User: The target is a DUF2795 domain-containing protein from Actinomycetaceae, possibly a single domain of it: MREIYEQLAKGLFPIADQVRDDGESGLEELEYLYKYDPAAAISSASDTLINHDVKLPDHLYELFKQVGQPGDYLDEDFADLEEIYLRQ

The starting antibody Fv, with each chain numbered sequentially, is: VH: QVQLVESGGGVVQPGRSLRLSCAASGFNFMSTAMHWVRQAPGKGLEWVAVIFFDPDDTYSVDSVKGRFTISRDNSKNTLFLQMNSLRAEDTAVYYCAKQSVTPRGTPVLDVWGQGTTVTVSS VL: QSVLTQPPSVSAAPGQKVTISCSGSSSDSEKLAISWYQQLPGTAPKLLIYDNSQRPSGIPDRFSGSKSGTSTTLGITGLQTGDEADYYCGTYDTTSDSEVFGGGTKLTVL

Predicted starting complex, target first:
């Protein structure tokens, strides 16, 4: 599980930083939050992608799927990301 | 419901060892930084150690460095404190506490267990 | 590292207001985010205030916090005998990844 979180953060945080508005967390803020609360950091970055209707790359989709199942902390984030991913 | 339950306290002679446990439930334990805080009889709170999501990422107060080791078993939702070379000044109630990050980005200790008592005496 | 100084004790009658100060020892203390913890007799500490003035859900508004410079104050209005406890200020130092507590203040309700 830890390795999956690390790979998700490595891939997800730069995308979130690139697409974000000024009111959303940038790379430095996400990396700070990841140290102290990695699930919250991943959720924050996910919300940025969701707000901007950004489709996950295939690799990140498969990683997120492993930690976003029903009952997992990130299950609602994954549900929203999956809806965007499967569109088209 | 967040719940933390400490165990493993007892009465031991100086130089001996104890291992404290903290059973956690009701939150995402694996991704949560966890702390030990102690309180000597009639004294204030003293922070002891923290362990982060990366279990090798640990910090402790200088007075226990080299003697105490904080660790976690995420498969059992359990935090540990291995206490070696115990001294009389280690006598205290030991609390585990979970960290939360506030909206301003500040780490705080938002939930505490009820504590387990360690007495080091001849 | 920061040192947080609190008075060792305060007292007031039921229904009155009491304040408890928490003072930092260095210039960096102006930027600290102070938390307050209540420890009722024989119990574990409980988070009462975070980020100088914010209350967690379930904490009544008669508990308040404020900060001016390096000094932070916990205020308790409508004092009740059940408020008799030890109160600790604390701050997290992200440079050393440690929690720093004040020495604690014993509140007696007379």
């Amino acid at each position: 599980m830890r390795e999956i979180y690390e790979q998700l953060a490595k891939g997800l945080f730069p995308i979130a930083d690139q697409v974000r508005d000024d009111g959303e967390s940038g790379l430095e803020e996400l990396e700070y939050l990841y140290k102290y609360d990695p699930a919250a950091a991943i959720s924050s970055a996910s919300d940025t992608l969701i707000n901007h209707d950004v489709k996950l790359p295939d690799h990140l989709y498969e990683l997120f799927k492993q930690v976003g199942q029903p009952g997992d902390y990130l299950d609602e984030d994954f549900a929203d990301l999956e809806e965007i991913y499967l569109r088209q | 419901q967040v719940q933390l339950v400490e165990s493993g306290g007892g009465v031991v002679q100086p130089g001996r060892s104890l291992r404290l446990s903290c059973a956690a439930s009701g939150f995402n334990f694996m991704s949560t930084a966890m702390h030990w805080v102690r309180q000597a009889p009639g004294k204030g709170l003293e922070w002891v150690a923290v362990i982060f999501f990366d279990p090798d990422d640990t910090y402790s107060v200088d007075s226990v460095k080299g003697r105490f080791t904080i660790s976690r078993d995420n498969s059992k939702n359990t935090l540990f404190l291995q206490m070696n070379s115990l001294r009389a000044e280690d006598t205290a109630v030991y609390y585990c506490a979970k960290q939360s990050v506030t909206p301003r980005g500040t780490p705080v200790l938002d939930v505490w267990g009820q504590g387990t008592t360690v007495t080091v005496s001849s | 590292q920061s040192v947080l100084t609190q008075p060792p004790s305060v007292s007031a009658a039921p229904g009155q207001k009491v304040t408890i100060s928490c003072s930092g020892s260095s210039s960096d203390s102006e930027k600290l985010a102070i938390s307050w913890y209540q420890q009722l007799p024989g119990t574990a500490p409980k988070l009462l205030i975070y980020d100088n003035s914010q209350r967690p859900s379930g904490i009544p508004d008669r508990f308040s916090g404020s900060k001016s410079g390096t000094s932070t104050t916990l205020g308790i209005t409508g004092l009740q005998t059940g408020d008799e406890a030890d109160y600790y200020c604390g701050t997290y130092d992200t440079t050393s990844d440690s929690e720093v507590f004040g020495g604690g203040t014993k509140l007696t309700v007379l």

Expert: Every structure and outcome here is a computed prediction, not an experimental measurement.

User: The first mutant combines heavy D54E and D57N. Heavy Asp54 forms a salt bridge with target Arg2, and heavy Asp57 grazes target Lys35. Which direction does predicted binding move?

Expert: Sharply downward, so the starting design remains the current lead. The mutant has no reliable modelled pose. The longer glutamate may misplace the salt bridge, or the lost charge near target Lys35 may matter, but the effects cannot be separated.

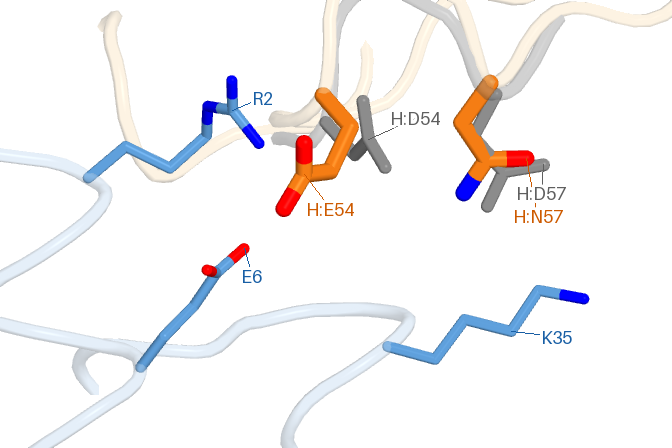
Heavy D54E and D57N are overlaid on the earlier pose, with old side chains gray, new ones orange, and target Arg2, Glu6 and Lys35 blue. These views use one predicted model apiece and draw its polar contacts as dashes; the text goes by what most predictions agree on, which may be fewer bonds.

User: Does heavy D57G alone, removing the side chain that grazes target Lys35, leave predicted binding intact?

Expert: No, it severely impairs predicted binding, and no dependable complex emerges. So faint a contact does not explain the loss, though the negative charge may help at a distance, and glycine may loosen the loop.

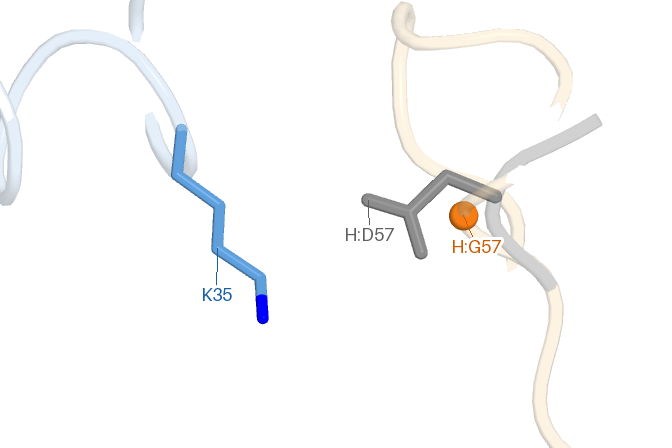
Heavy D57G is overlaid on the earlier pose near target Lys35.

User: Light Tyr92 and Thr94 both rest against target Tyr36. Does light Y92Q with T94H impair modelled binding?

Expert: Yes, modelled binding is greatly impaired, and the antibody's placement becomes uncertain. The polar replacements may cover the target ring less well, although neither can be blamed individually.

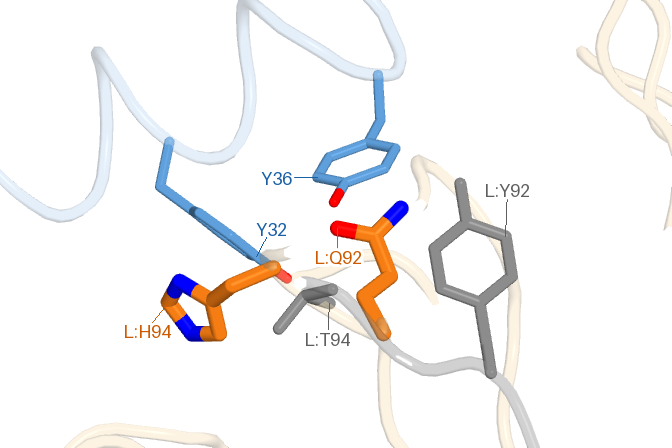
Light Y92Q and T94H appear with target Tyr32 and Tyr36.

User: Heavy Phe53 nestles against target Arg2, Tyr5 and Pro38. Which way does binding move with heavy F53Y?

Expert: Far downward in the prediction, with no trustworthy pose to inspect. Tyrosine adds only a hydroxyl, which suggests that this site lacks either the room or a hydrogen-bonding partner for it.

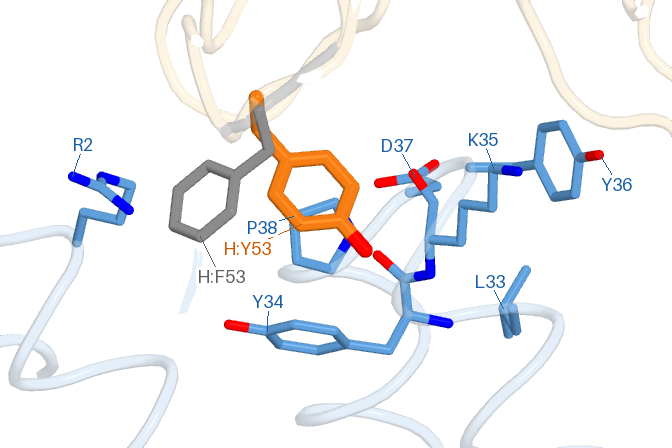
Heavy F53Y is superimposed on the earlier pose beside target Arg2 and Leu33 through Pro38.

User: Heavy Ser31 lies against target Pro38. Does heavy S31D leave binding intact?

Expert: No, expected binding is much weaker, and the mutant cannot be placed with confidence. Aspartate may be too large here, or its charge may be repelled by nearby target Asp37.

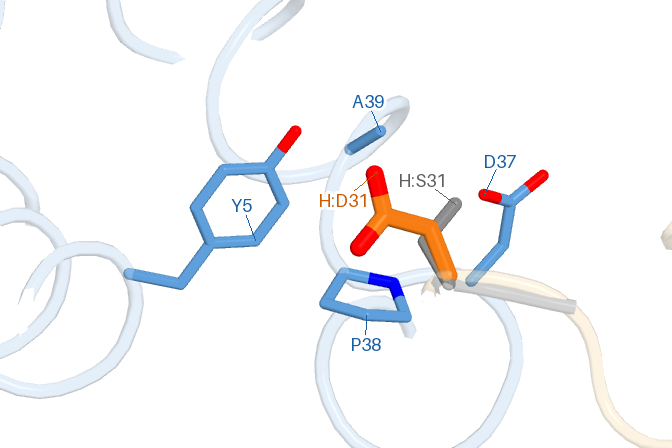
Heavy S31D is laid onto the earlier pose near target Tyr5, Asp37, Pro38 and Ala39.

User: Heavy Ala33 has no consistent contact with the target. Does heavy A33R impair binding?

Expert: Yes, computed binding falls steeply, and the starting design is still the current lead. With no reliable pose, one can only infer that a long, charged arginine crowds a space suited to a methyl group.

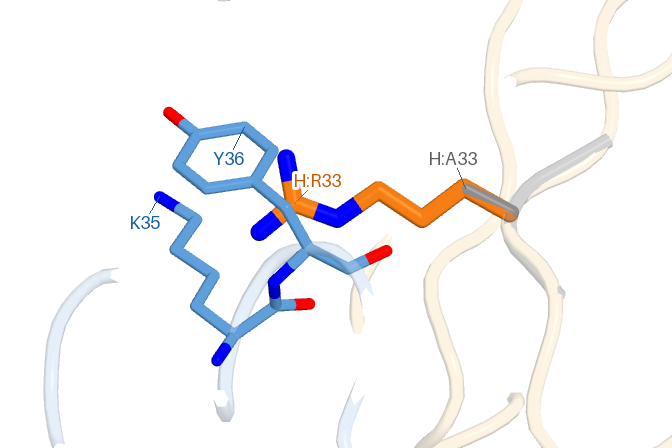
Heavy A33R is overlaid on the earlier pose beside target Lys35 and Tyr36.

User: Heavy Met30 touches target Met1. Which direction does binding move with heavy M30F?

Expert: Strongly upward in the prediction, making this mutant the current lead. Heavy Phe30 keeps the contact with target Met1 and also reaches target Tyr5. A broad, rigid ring probably covers this hydrophobic patch better than flexible methionine does.

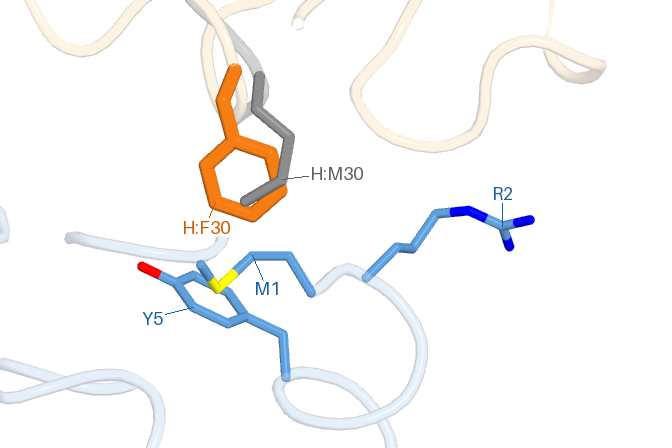
Heavy M30F is shown with target Met1, Arg2 and Tyr5.

User: Light Asp97 makes a salt bridge with target Lys35 and a hydrogen bond to target Tyr36. Does light D97E leave the current lead's binding intact?

Expert: Yes, predicted binding is essentially untouched, and the substitution is not kept. Light Glu97 retains the hydrogen bond and leans on target Tyr36, which light Thr94 no longer does. Target Lys35 now pairs with heavy Asp57 instead, so the gains and losses plausibly cancel.

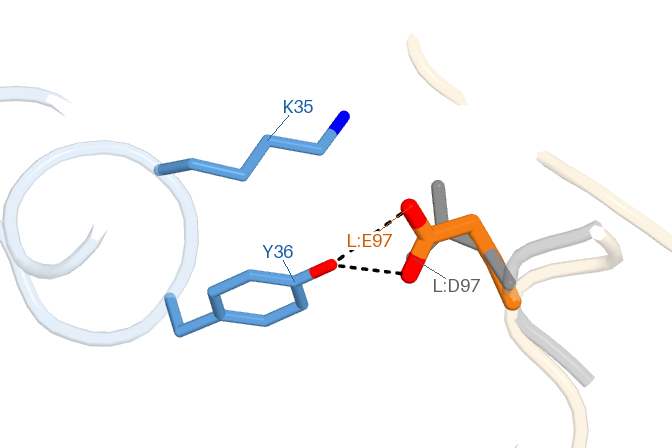
Light D97E appears beside target Lys35 and Tyr36.

User: In the current lead, light Thr94 sits against target Tyr36. Does light T94Y impair binding?

Expert: Yes, modelled binding is badly impaired. Yet light Tyr94 contacts target Tyr32 and Tyr36 and forms a hydrogen bond to the former. These contacts do not explain the decline; fitting in the bulky ring may cost more than it returns.

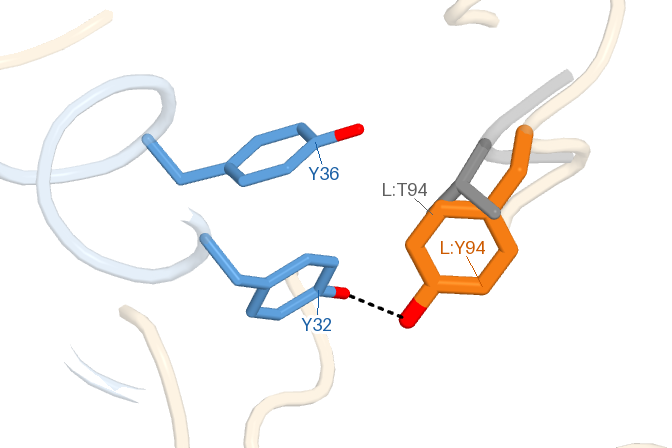
Light T94Y is drawn with target Tyr32 and Tyr36.

User: Light Tyr92 also meets target Tyr36. Where does binding go with light Y92F?

Expert: Nowhere; the prediction stays flat and the current lead stands. Light Phe92 still meets target Tyr36, suggesting that the hydroxyl is dispensable. Elsewhere, heavy Val101 gains contact with target Asp37 and light Thr94 with target Tyr32, while heavy Ser31 leaves target Pro38.

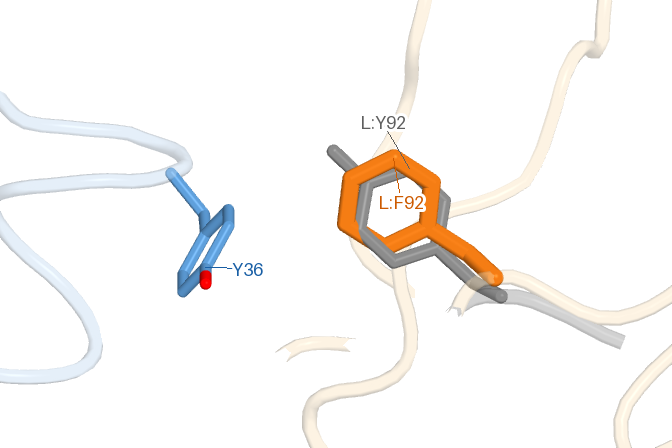
Light Y92F is shown next to target Tyr36.

User: Heavy Pro55 rests on target Arg2. Does heavy P55E leave binding intact?

Expert: Yes, computed binding is about the same, so proline stays. Heavy Glu55 only brushes target Arg2, and light Thr94 picks up target Tyr32. No salt bridge forms with the arginine, which may be why the opposite charge brings no benefit.

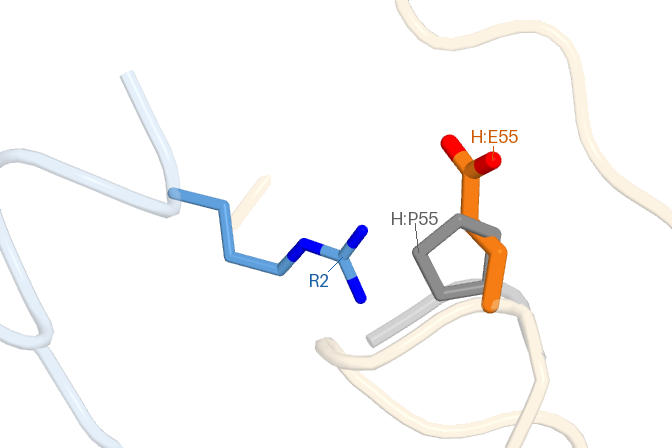
Heavy P55E appears with target Arg2.

User: Does heavy P55Y, replacing that same proline against target Arg2, impair binding?

Expert: Yes, predicted binding is weaker. Heavy Tyr55 hardly reaches target Arg2, and heavy Asp54 loses its packing against that arginine. Since glutamate is tolerated, the likelier cause is the large ring disturbing its neighbour, rather than the loss of proline itself.

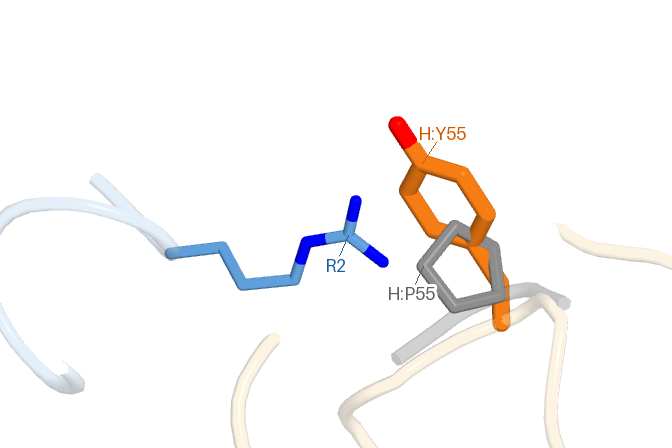
Heavy P55Y is drawn beside target Arg2.

User: Heavy Phe53 contacts target Arg2, Tyr5, Tyr34 and Pro38 in the current lead, while heavy Tyr59 skims target Lys35. Which direction does binding move with heavy F53I plus Y59K?

Expert: Steeply downward in the prediction, leaving no credible pose. Isoleucine may fail to fill the ring's space, and the new lysine may repel target Lys35, but this mutant does not isolate either effect.

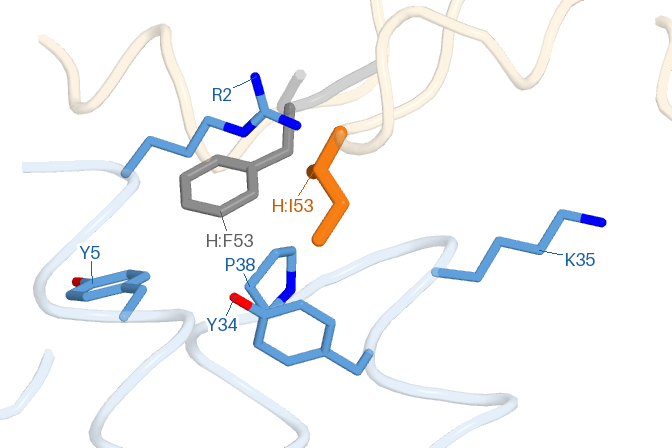
Heavy F53I is shown among target Arg2, Tyr5, Tyr34, Lys35 and Pro38.

User: Heavy Phe52 presses against target Tyr36. Does heavy F52Y leave binding intact?

Expert: No, it greatly weakens modelled binding. Heavy Tyr52 touches target Lys35 and Tyr36, but packing is lost between heavy Asp54 and target Arg2, and between light Thr94 and target Tyr36. The added hydroxyl may nudge the target enough to affect both chains.

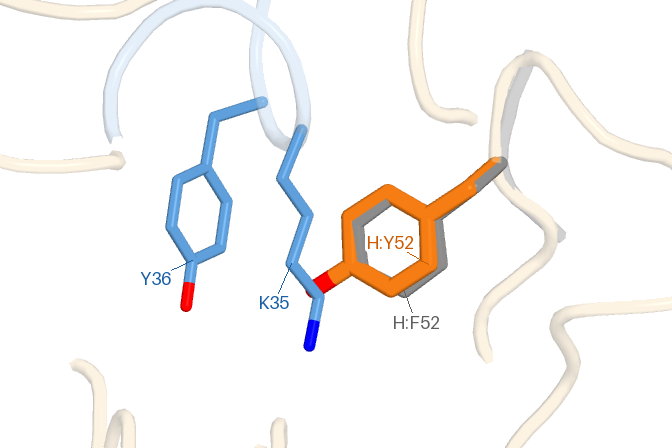
Heavy F52Y appears with target Lys35 and Tyr36.

User: Heavy Asn28 lies against target Tyr73. Does heavy N28F impair binding?

Expert: No, it improves predicted binding and joins heavy M30F in the current lead. Heavy Phe28 contacts target Ala39 as well as Tyr73, and heavy Phe30 now reaches target Arg2. Heavy Ser31 trades its contact with target Pro38 for hydrogen bonds to target Asp37 and the backbone of target Ala39. The ring probably adds nonpolar coverage and settles the whole loop against the target.

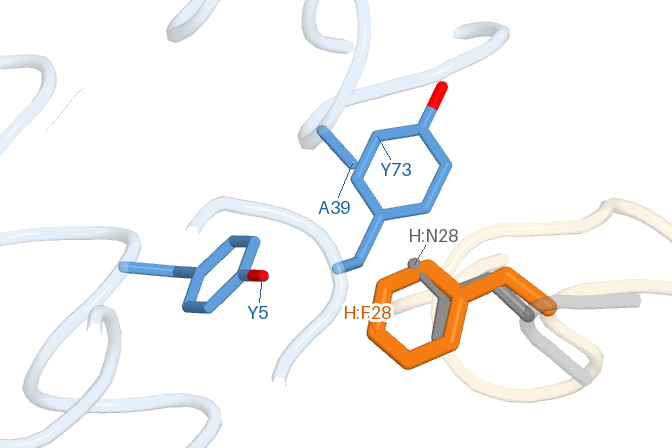
Heavy N28F is shown with target Tyr5, Ala39 and Tyr73.

User: Heavy Phe53 now touches target Arg2, Tyr5 and Pro38, and light Tyr92 touches target Tyr36. Which way does binding move with heavy F53V plus light Y92W?

Expert: Far downward, as computed. Heavy Val53 keeps target Arg2 and Pro38 but loses Tyr5, while heavy Phe28 gains target Met1 and Tyr5. Light Trp92 stays against target Tyr36, but light Asp97 loses its hydrogen bond there. An undersized valine, an oversized tryptophan or both could be responsible.

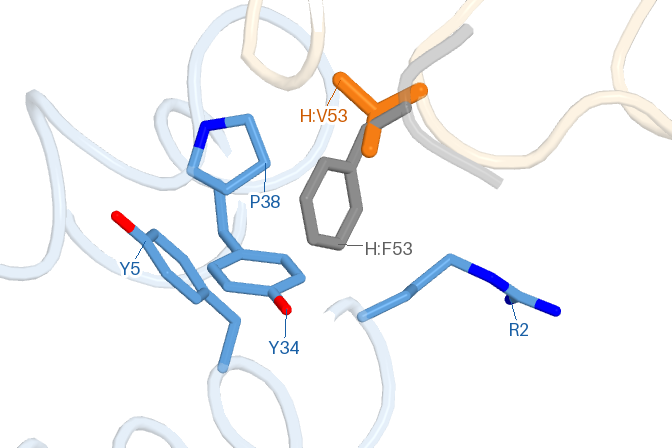
Heavy F53V is drawn among target Arg2, Tyr5, Tyr34 and Pro38.

User: Heavy Gln99 just brushes target Tyr36, while light Asp97 hydrogen-bonds to it and pairs with target Lys35. Does heavy Q99L with light D97E leave binding intact?

Expert: Yes, and it improves predicted binding, so both enter the current lead. Heavy Leu99 and light Glu97 each lie against target Tyr36, the hydrogen bond persists, and heavy Asp57 takes over the salt bridge to target Lys35. Light D97E alone is neutral in an earlier lead, which points to leucine's nonpolar contact as the likely gain, though the two may act together.

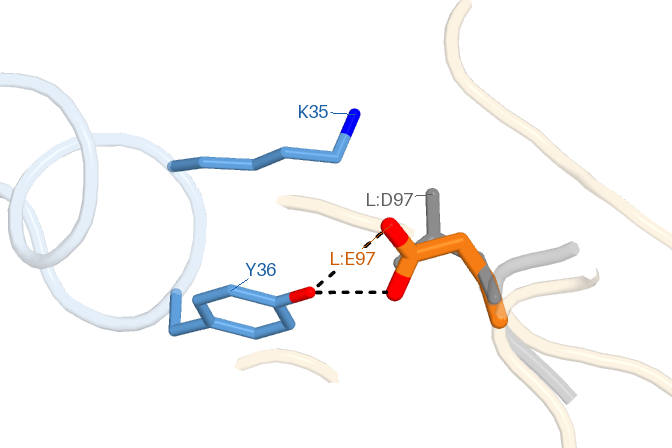
Light D97E is shown with target Lys35 and Tyr36.

User: Heavy Tyr59 makes only glancing contact with target Lys35. Does heavy Y59R impair binding?

Expert: No; modelled binding is left about the same, and the substitution is not carried forward. Heavy Arg59 puts a positive charge near target Lys35. Solvent or nearby heavy Asp57 may soften the repulsion.

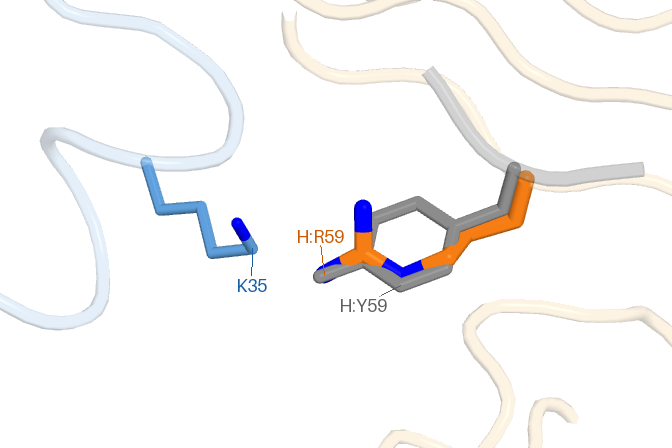
Heavy Y59R appears beside target Lys35.

User: Which design comes out best overall?

Expert: The one carrying heavy N28F, M30F and Q99L with light D97E, which is predicted to bind far better than the start and has a confidently modelled interface. Its sequence is: VH: QVQLVESGGGVVQPGRSLRLSCAASGFFFFSTAMHWVRQAPGKGLEWVAVIFFDPDDTYSVDSVKGRFTISRDNSKNTLFLQMNSLRAEDTAVYYCAKLSVTPRGTPVLDVWGQGTTVTVSS VL: QSVLTQPPSVSAAPGQKVTISCSGSSSDSEKLAISWYQQLPGTAPKLLIYDNSQRPSGIPDRFSGSKSGTSTTLGITGLQTGDEADYYCGTYDTTSESEVFGGGTKLTVL

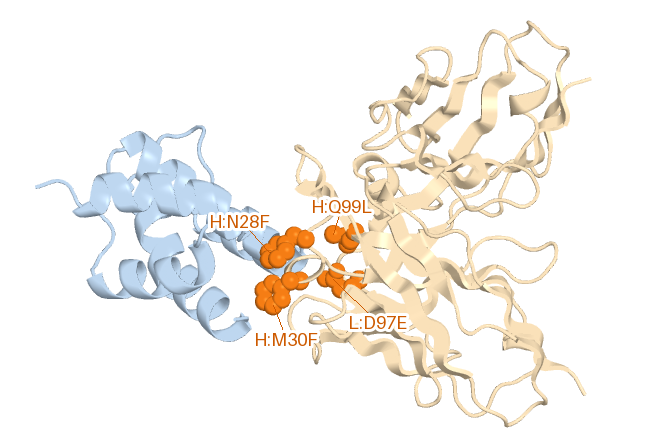
The whole final complex shows the target in pale blue and the antibody in pale orange, with side chains that differ from the start as orange spheres.

User: What does this target want from a binder?

Expert: The predictions favor a snug, largely nonpolar enclosure for target Tyr36, built from heavy Phe52, Leu99, Val101 and Pro107 and a tyrosine or phenylalanine at light 92, with an acid at light 97 supplying a hydrogen bond. They also favor phenylalanine at heavy 28 against target Ala39 and Tyr73, at heavy 30 against target Met1, Arg2 and Tyr5, and at heavy 53 against target Arg2, Tyr5 and Pro38.

Around these rings, the favored design keeps heavy Asp54 and Asp57 paired with target Arg2 and Lys35, respectively. Small heavy Ser31 hydrogen-bonds to target Asp37 and Ala39, and the backbone of heavy Gly105 to target Tyr32.

The predictions argue against adding a hydroxyl to heavy Phe52 or Phe53, and against tyrosine at heavy 55 or light 94, aspartate at heavy 31, arginine at heavy 33 and glycine at heavy 57. Smaller branched residues at heavy 53 also look unfavorable, though they appear only in paired substitutions. Overall, the predictions favor adding hydrophobic surface where contact is incomplete while preserving the rings that already fit.